Designing a minibinder against a DUF4157 domain-containing protein

The target is a DUF4157 domain-containing protein from unclassified Caudoviricetes.

Target sequence: MVIWESFARLLAKKVLGLLAREYMEYEGEKVEILFVRRLIPGWAWAQTWGRVILVRADHGDENSLNFLLRHEVVHVRQWKKYGFFFPFAYLFSSVKAFLSGKHPYYDNEFEAEAYKRG

Starting binder sequence: MTLEERVLAELERQREALREEAGGSPVDEEVVEKFYRLSTLQVRLAFKNDRGEEITEEELELLEEAAEDFSDFLEEALEARKRAAAQ

Backbone model:
């Protein structure tokens, strides 16, 4: 988890156009929010790497930000549960959904949970 | 084995399992290969950063290219499936 958080900060700074940093608390964890100019892939609005949440700076108003963060903090909980291996569990779930004739994002078990609980 | 080597070995096992599920479909196998290429690159660069080694601009470009390639291919494959189902 810490390895991925460090890498996410590096990418935000060197690739994604880091503009600002904020903090919040979620279930006793200090969560770092990094506002960036873009994400990879380009259609993404937010991504969670451990306790680091990357959010596009053009997310809209405060309501749009709150909507995104409600979703992303579920991923913070998932990261806590799966630890270092979460990105591989996530991508495996997406590929397996696709191979099963389902949607790689909406039928990804981790995204489905985030939408339900968010 | 180092943690990095153990993680890469696990990714290879995941690749093999997903390839078997793809069942020889060229499009599905390509999705699995792009997943593997992106994942291994992410691991290698994340551990390189953890060791305090500098990640070069070329390496960052390769990572971005792998991520966009995987995302674009998966989206195209999904759209092709939708078109075939609409026939």
């Amino acid at each position: 988890m810490v390895i991925w958080e460090s890498f996410a900060r590096l990418l935000a700074k060197k690739v994604l156009g880091l503009l600002a940093r904020e903090y919040m608390e979620y279930e006793g964890e200090k969560v770092e929010i990094l506002f960036v100019r873009r994400l990879i892939p380009g259609w993404a609005w937010a991504q969670t790497w451990g306790r680091v949440i990357l959010v596009r700076a053009d997310h809209g108003d405060e309501n749009s930000l709150n909507f995104l963060l409600r979703h992303e903090v579920v991923h913070v909980r998932q990261w806590k549960k799966y630890g270092f291996f979460f990105p591989f569990a996530y991508l495996f779930s997406s590929v397996k959904a696709f191979l099963s004739g389902k949607h790689p994002y909406y039928d990804n078990e981790f995204e489905a949970e985030a939408y339900k609980r968010g | 084995m180092t943690l990095e080597e153990r993680v890469l070995a696990e990714l290879e096992r995941q690749r093999e399992a997903l390839r078997e599920e793809a069942g020889g479909s060229p499009v599905d196998e390509e999705v699995v290969e792009k997943f593997y290429r992106l994942s291994t690159l992410q691991v290698r660069l994340a551990f390189k950063n953890d060791r305090g080694e500098e990640i070069t601009e070329e390496e960052l470009e390769l990572l971005e290219e792998a991520a966009e390639d995987f995302s674009d291919f998966l989206e195209e494959a999904l759209e092709a499936r939708k078109r075939a189902a609409a026939q």

Every structure and outcome here is computed; none is measured.

1. Which is expected to bind more strongly, the starting design or a variant with V7T and L60F? Prediction: the variant. In the binder's first helix, Thr7 touches target Phe84, Phe85 and Phe88, as valine does. In its third helix, Phe60 keeps leucine's contacts with target Lys14 and Val15 and also reaches Leu10 and Leu11. A ring covering more of this largely nonpolar patch may explain the gain, though neither replacement is tested alone. This variant becomes the working design.

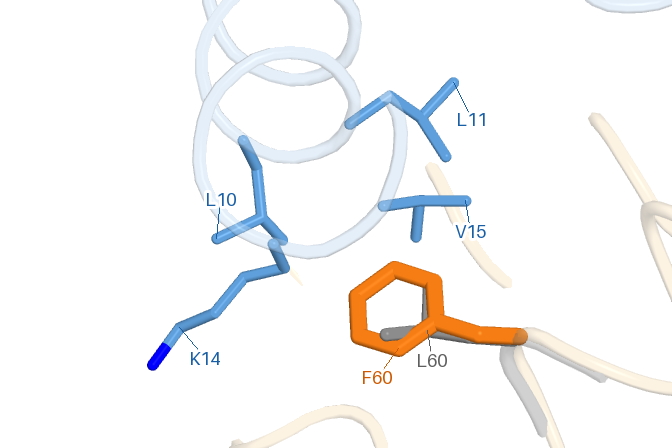
L60F beside target Leu10, Leu11, Lys14 and Val15, with the old side chain gray, the new one orange and target residues blue. Dashes in these pictures mark polar contacts in a single prediction; a bond that most other predictions lack is treated as absent in the text.

2. Is binding worse or better with E75D? Prediction: neither; it is about the same. Glu75, in the binder's third helix, has no steady contact with the target, and the shorter aspartate only grazes target Trp43. There seems little to gain or lose here, and the working design stays.

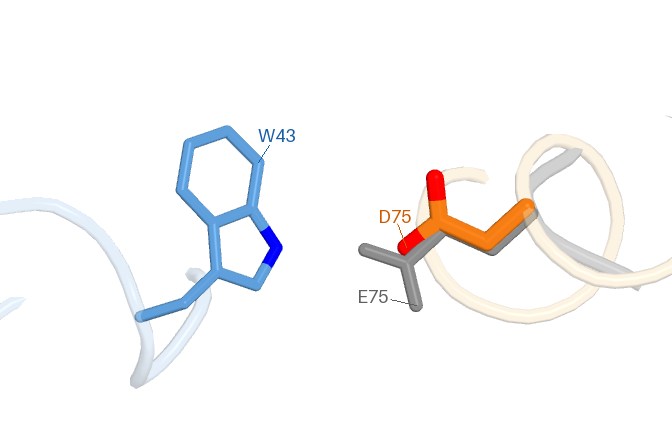
E75D beside target Trp43.

3. What verdict describes the effect of T7I with A46T on binding? Prediction: decline. Binder Ile7 meets the same phenylalanines as threonine. In the second helix, Ala46 rests against target Trp4 and Phe7, and threonine additionally touches Ile3. Its branched, partly polar side chain may crowd a spot that suits a methyl group, although Ile7 could share the blame. Both replacements are dropped.

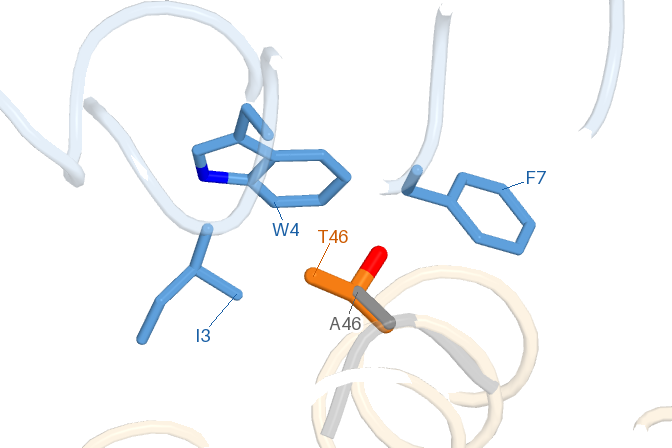
A46T beside target Ile3, Trp4 and Phe7.

4. Which should hold the target more tightly, the working design or a variant with E21D and E75K? Prediction: neither; they look equivalent. Asp21, in the binder's first helix, preserves the salt bridge to target Lys96 but gives up glutamate's packing against that residue. Binder position 75 still lacks a steady partner, which may be why reversing its charge is tolerated. Neither replacement is kept.

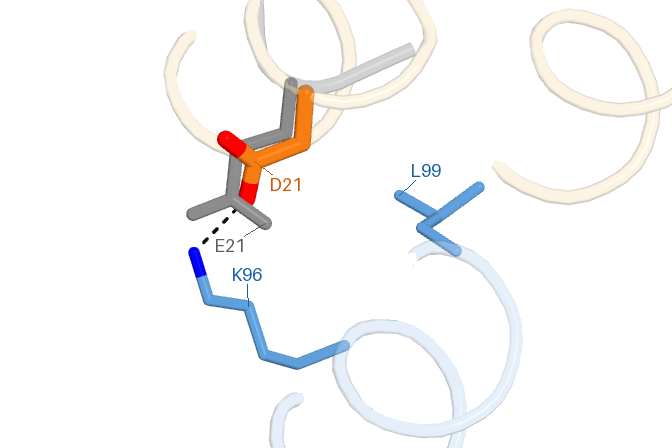
E21D beside target Lys96 and Leu99.

5. Do L11E and A77G make binding worse or better? Prediction: worse. Binder Glu11 still meets target Phe88, but puts a charge where leucine offers a nonpolar surface. Binder Ala77 rests on target Phe98, which glycine hardly reaches, and glycine also tends to destabilize helices. Either effect could contribute, as could the loss of contacts elsewhere, including that of binder Ser39 with target Phe88. The variant is set aside.

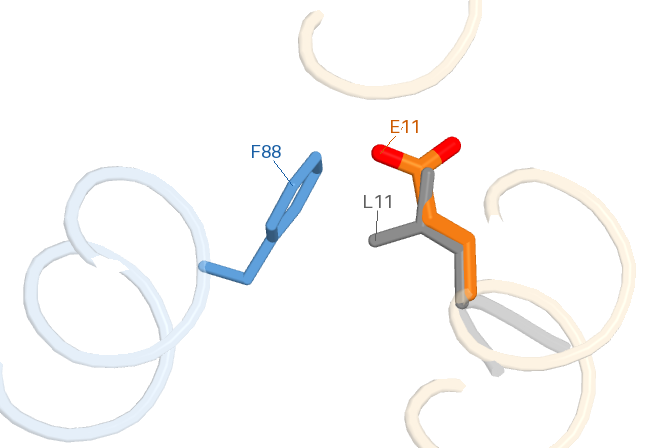
L11E beside target Phe88.

6. What change in binding follows from L18N with F60Y? Prediction: none. Binder Asn18 loses leucine's contact with target Phe92, but stays against Val95 and Leu99 and forms a hydrogen bond to Lys96. Binder Tyr60 lets go of target Leu10 while keeping Leu11, Lys14 and Val15. The polar bond may offset the lost packing. The working design is unchanged.

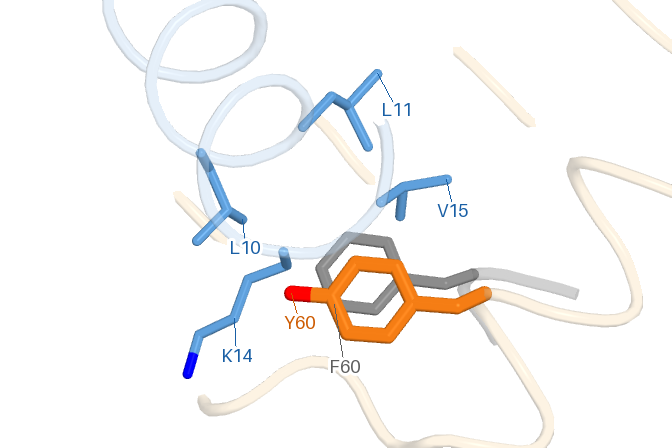
F60Y beside target Leu10, Leu11, Lys14 and Val15.

7. How does E21Q rank against the working design for binding? Prediction: they look equivalent. Neutral Gln21 on the binder cannot form the salt bridge to target Lys96. Instead it hydrogen-bonds to that residue's backbone and to target Ser100, and touches Leu99. One kind of polar contact appears to substitute for another, and Glu21 stays.

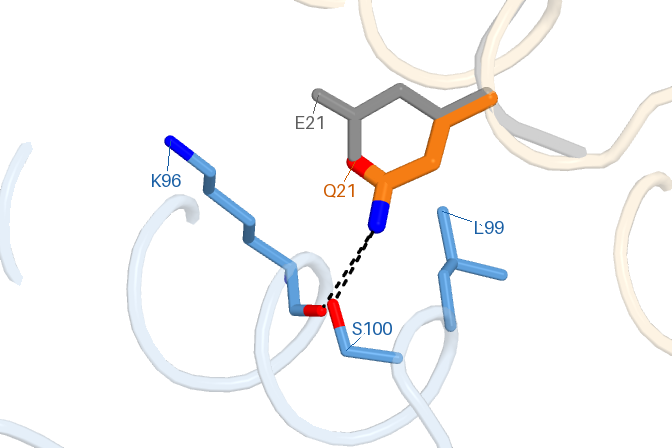
E21Q beside target Lys96, Leu99 and Ser100.

8. Is binding worse or better with D28E and F60Y? Prediction: essentially unchanged. Glu28, in the binder's second helix, keeps aspartate's charge and its contact with target Leu99. Binder Tyr60 again misses target Leu10 while covering the rest of that patch, suggesting that either aromatic ring serves here. Neither replacement is carried forward.

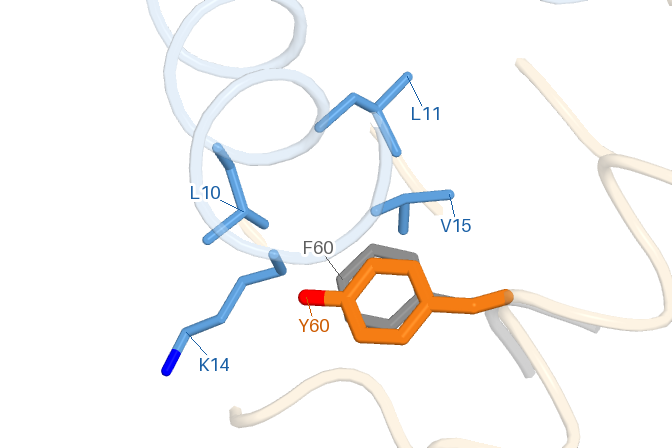
F60Y with target Leu10, Leu11, Lys14 and Val15.

9. Which verdict sums up the effect of F35I on binding? Prediction: none. In the binder's second helix, isoleucine lies against target Leu91 and Val95 just as phenylalanine does. These aliphatic partners seem content with a nonpolar neighbor whether or not it has a ring. The working design retains Phe35.

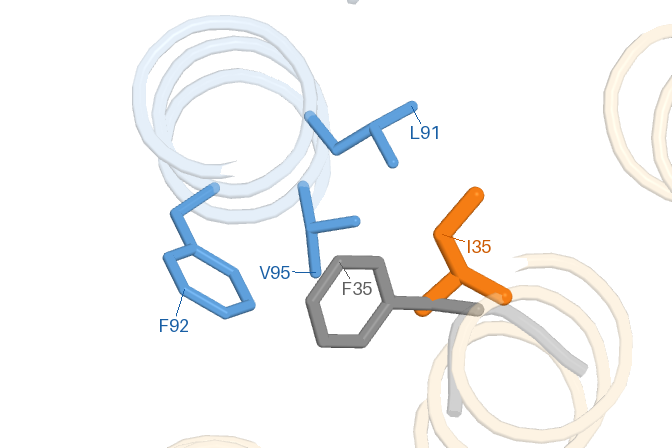
F35I beside target Leu91, Phe92 and Val95.

10. Which is expected to bind more strongly, the L78Y variant or the working design? Prediction: the variant appears stronger. Leu78, late in the binder's third helix, touches target His103 and Pro104. Tyrosine keeps these loop contacts and extends to Phe98 and Lys102. The gain belongs to this lone replacement, probably because the broad ring covers more of the loop and the adjoining helix. It comes even though binder Arg81 loses its hold on target Gly101. Tyr78 joins the working design.

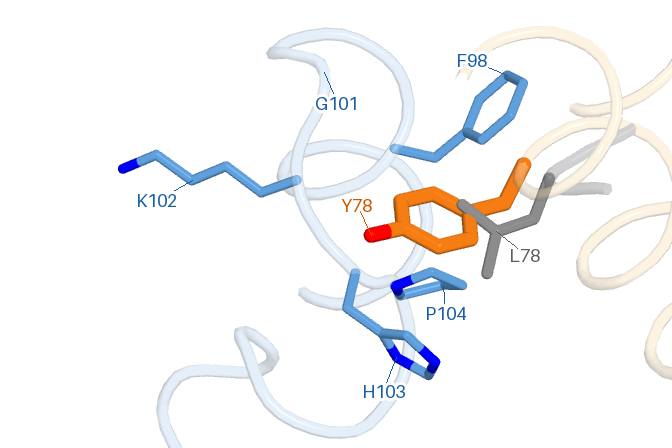
L78Y beside target Phe98, Gly101, Lys102, His103 and Pro104.

11. Does binding get worse or better with D28N and Y78H? Prediction: neither. Binder Asn28 still touches target Leu99, so aspartate's charge looks dispensable. Binder His78 retains tyrosine's contacts with target Phe98, His103 and Pro104, and trades packing against Lys102 for a hydrogen bond to its backbone. A smaller polar ring seems able to do similar work, but Asp28 and Tyr78 stay.

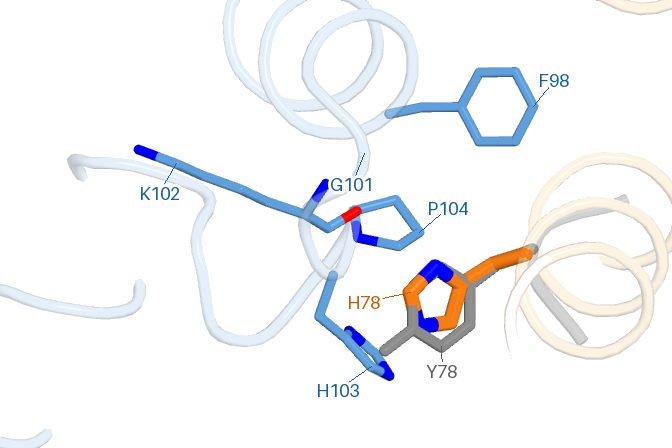
Y78H beside target Phe98, Gly101, Lys102, His103 and Pro104.

12. What is the consequence of L3K with E75D for binding? Prediction: none. Near the start of the binder, Lys3 touches target Phe84 as leucine does, plausibly through the hydrocarbon part of its side chain. Binder position 75 merely exchanges a faint contact with target His103 for faint ones with Trp43 and Pro104. The variant is not adopted.

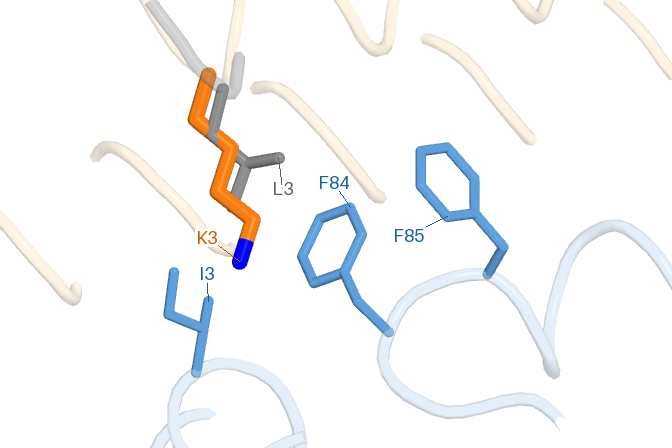
L3K beside target Ile3, Phe84 and Phe85.

13. Between the working design and a variant with Q14M and F47L, which should bind more strongly? Prediction: the variant. In the binder's first helix, Gln14 touches target Phe92, whereas methionine spans both Phe88 and Phe92. In the second helix, Leu47 keeps phenylalanine's contacts with target Ile3 and Phe84. Binder Ala17 and Phe35 also come to touch target Phe92. A flexible nonpolar chain plausibly suits these rings better than an amide, though the two replacements cannot be credited separately. Both enter the working design.

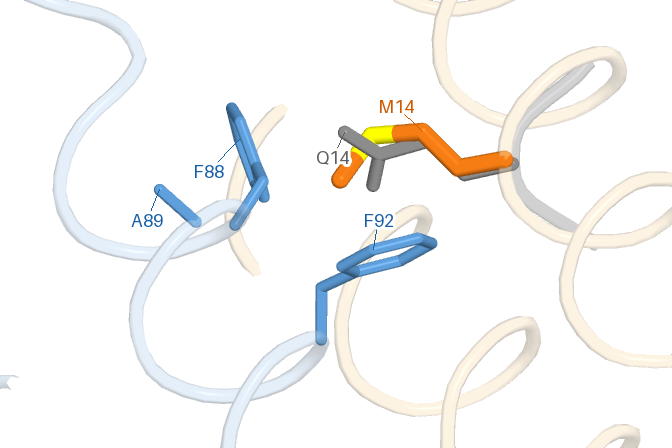
Q14M beside target Phe88, Ala89 and Phe92.

14. Is binding worse or better with L11Y and A46V? Prediction: far worse. Binder Tyr11 still meets target Phe88, and binder Val46 adds target Ile3 to Trp4 and Phe7, as threonine does there. Elsewhere, binder Ala17, Ser39 and Asn49 lose target Phe92, Phe88 and Leu10, respectively. Extra bulk at either replaced position may disturb a close fit, but their shares of the decline are unknown. Both replacements are discarded.

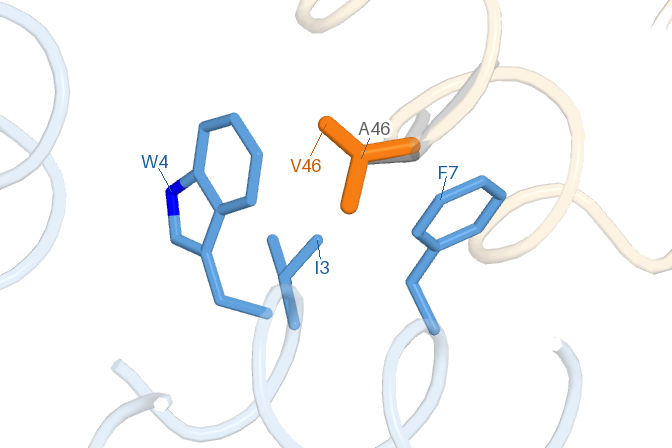
A46V beside target Ile3, Trp4 and Phe7.

15. What word captures the effect of F35W with S39L on binding? Prediction: decline. Binder Trp35 keeps phenylalanine's contacts with target Leu91, Phe92 and Val95, while binder Leu39 adds target Leu91 to serine's contact with Phe88. Meanwhile, binder Leu3, Thr7 and Ala17 each lose touch with a target phenylalanine. Enlarging side chains one turn apart on the second helix may unseat the first helix. The working design stays.

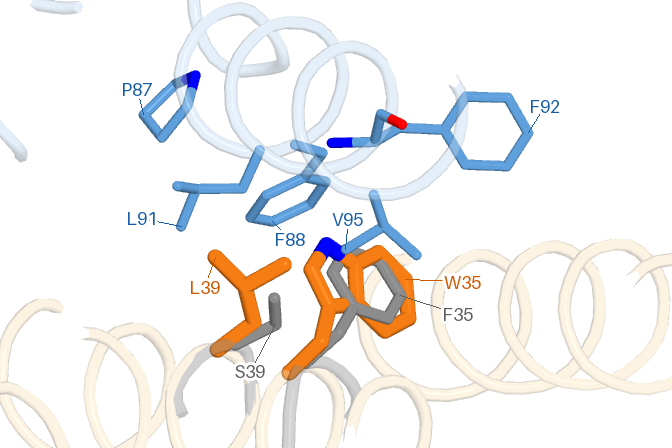
F35W and S39L beside target Pro87, Phe88, Leu91, Phe92 and Val95.

16. How does a variant with L3V and E21Q compare with the working design in binding? Prediction: they look equivalent. Binder Val3, though shorter than leucine, still reaches target Phe84. Binder Gln21 again exchanges the salt bridge for hydrogen bonds to target Ser100 and the Lys96 backbone, apparently an even trade. Neither replacement is kept.

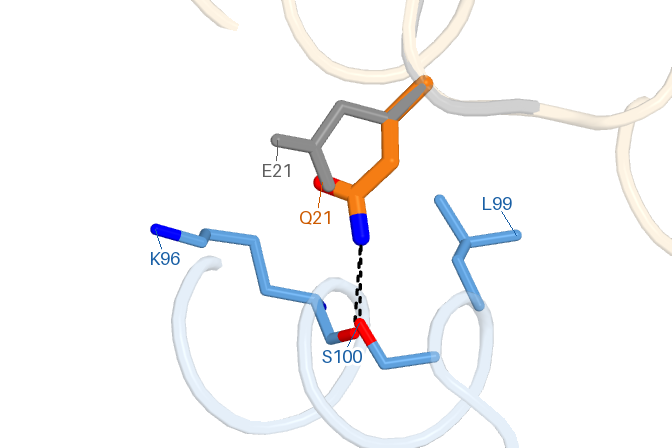
E21Q with target Lys96, Leu99 and Ser100.

17. Do A17D and L45A leave binding worse or better? Prediction: about the same. Binder Asp17 remains against target Phe92, and binder Ala45 still touches target Phe7 despite its smaller size. These positions may lie toward the rim of the interface, where a charge can stay in water and lost bulk costs little. Ala17 and Leu45 remain.

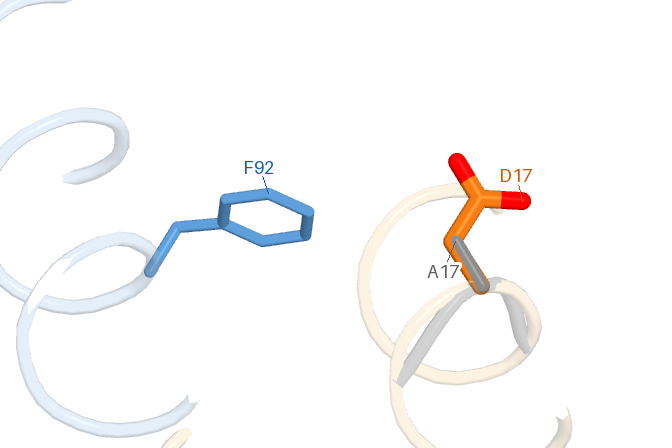
A17D beside target Phe92.

18. What effect do L11I and Q42M have on binding? Prediction: none. Binder Ile11 matches leucine's size, nonpolar character and contact with target Phe88, which may be why this variant holds up where those with glutamate or tyrosine do not. Binder Met42 keeps glutamine's contact with target Trp4 and adds Trp49, without evident benefit. The working design is unchanged.

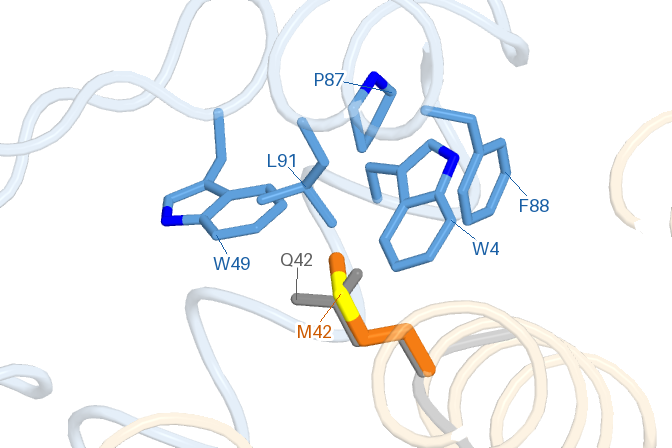
Q42M beside target Trp4, Trp49, Pro87, Phe88 and Leu91.

19. Which is expected to bind more strongly, the working design or its L47V variant? Prediction: neither; they appear level. Binder Leu47 lies against target Ile3 and Phe84, whereas valine only brushes Ile3. The contacts do not explain why this loss carries no clear cost. Leu47 stays.

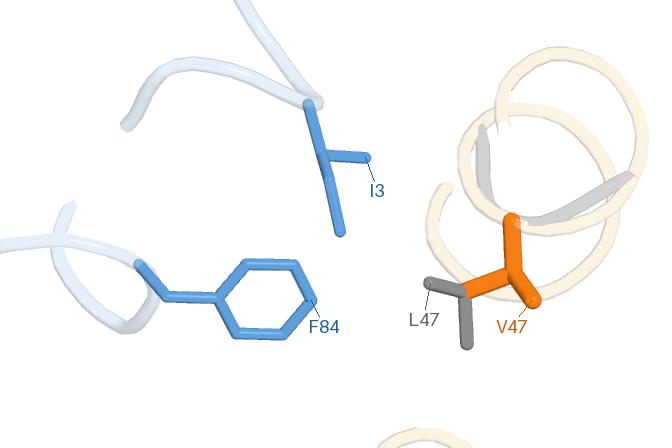
L47V beside target Ile3 and Phe84.

The best design overall is variant 13, which carries V7T, Q14M, F47L, L60F and L78Y. It is predicted to bind far better than the starting design, and its interface is modelled with confidence.

Final binder sequence: MTLEERTLAELERMREALREEAGGSPVDEEVVEKFYRLSTLQVRLALKNDRGEEITEEEFELLEEAAEDFSDFLEEAYEARKRAAAQ

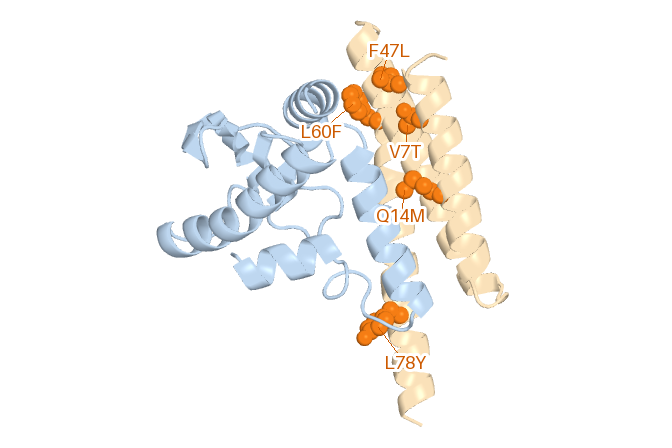
The whole final complex, with the target pale blue, the binder pale orange and side chains that differ from the start as orange spheres.

The predictions favor a binder that covers this target's nonpolar surfaces closely without crowding them. Against target Phe88 and Phe92, they favor leucine or isoleucine at binder position 11 and methionine at 14, the latter tested only alongside Leu47. Phenylalanine or isoleucine at binder position 35 suits target Leu91 and Val95. Rings suit the third helix: phenylalanine or tyrosine at 60, against target Leu11, Lys14 and Val15, and tyrosine or histidine at 78, against target Phe98 and the neighboring loop.

Among the polar contacts, binder position 21 accepts an acid or an amide near target Lys96. The final model also links binder Asn49, Glu64 and Ser71 to target Ser6, Arg38 and Trp43, respectively, though no variant tests them.

The cautions all come from paired replacements. The predictions favor keeping binder Ala46 small against target Trp4 and Phe7, and avoiding glutamate or tyrosine at binder position 11, glycine at 77, and added bulk at 35 and 39 together.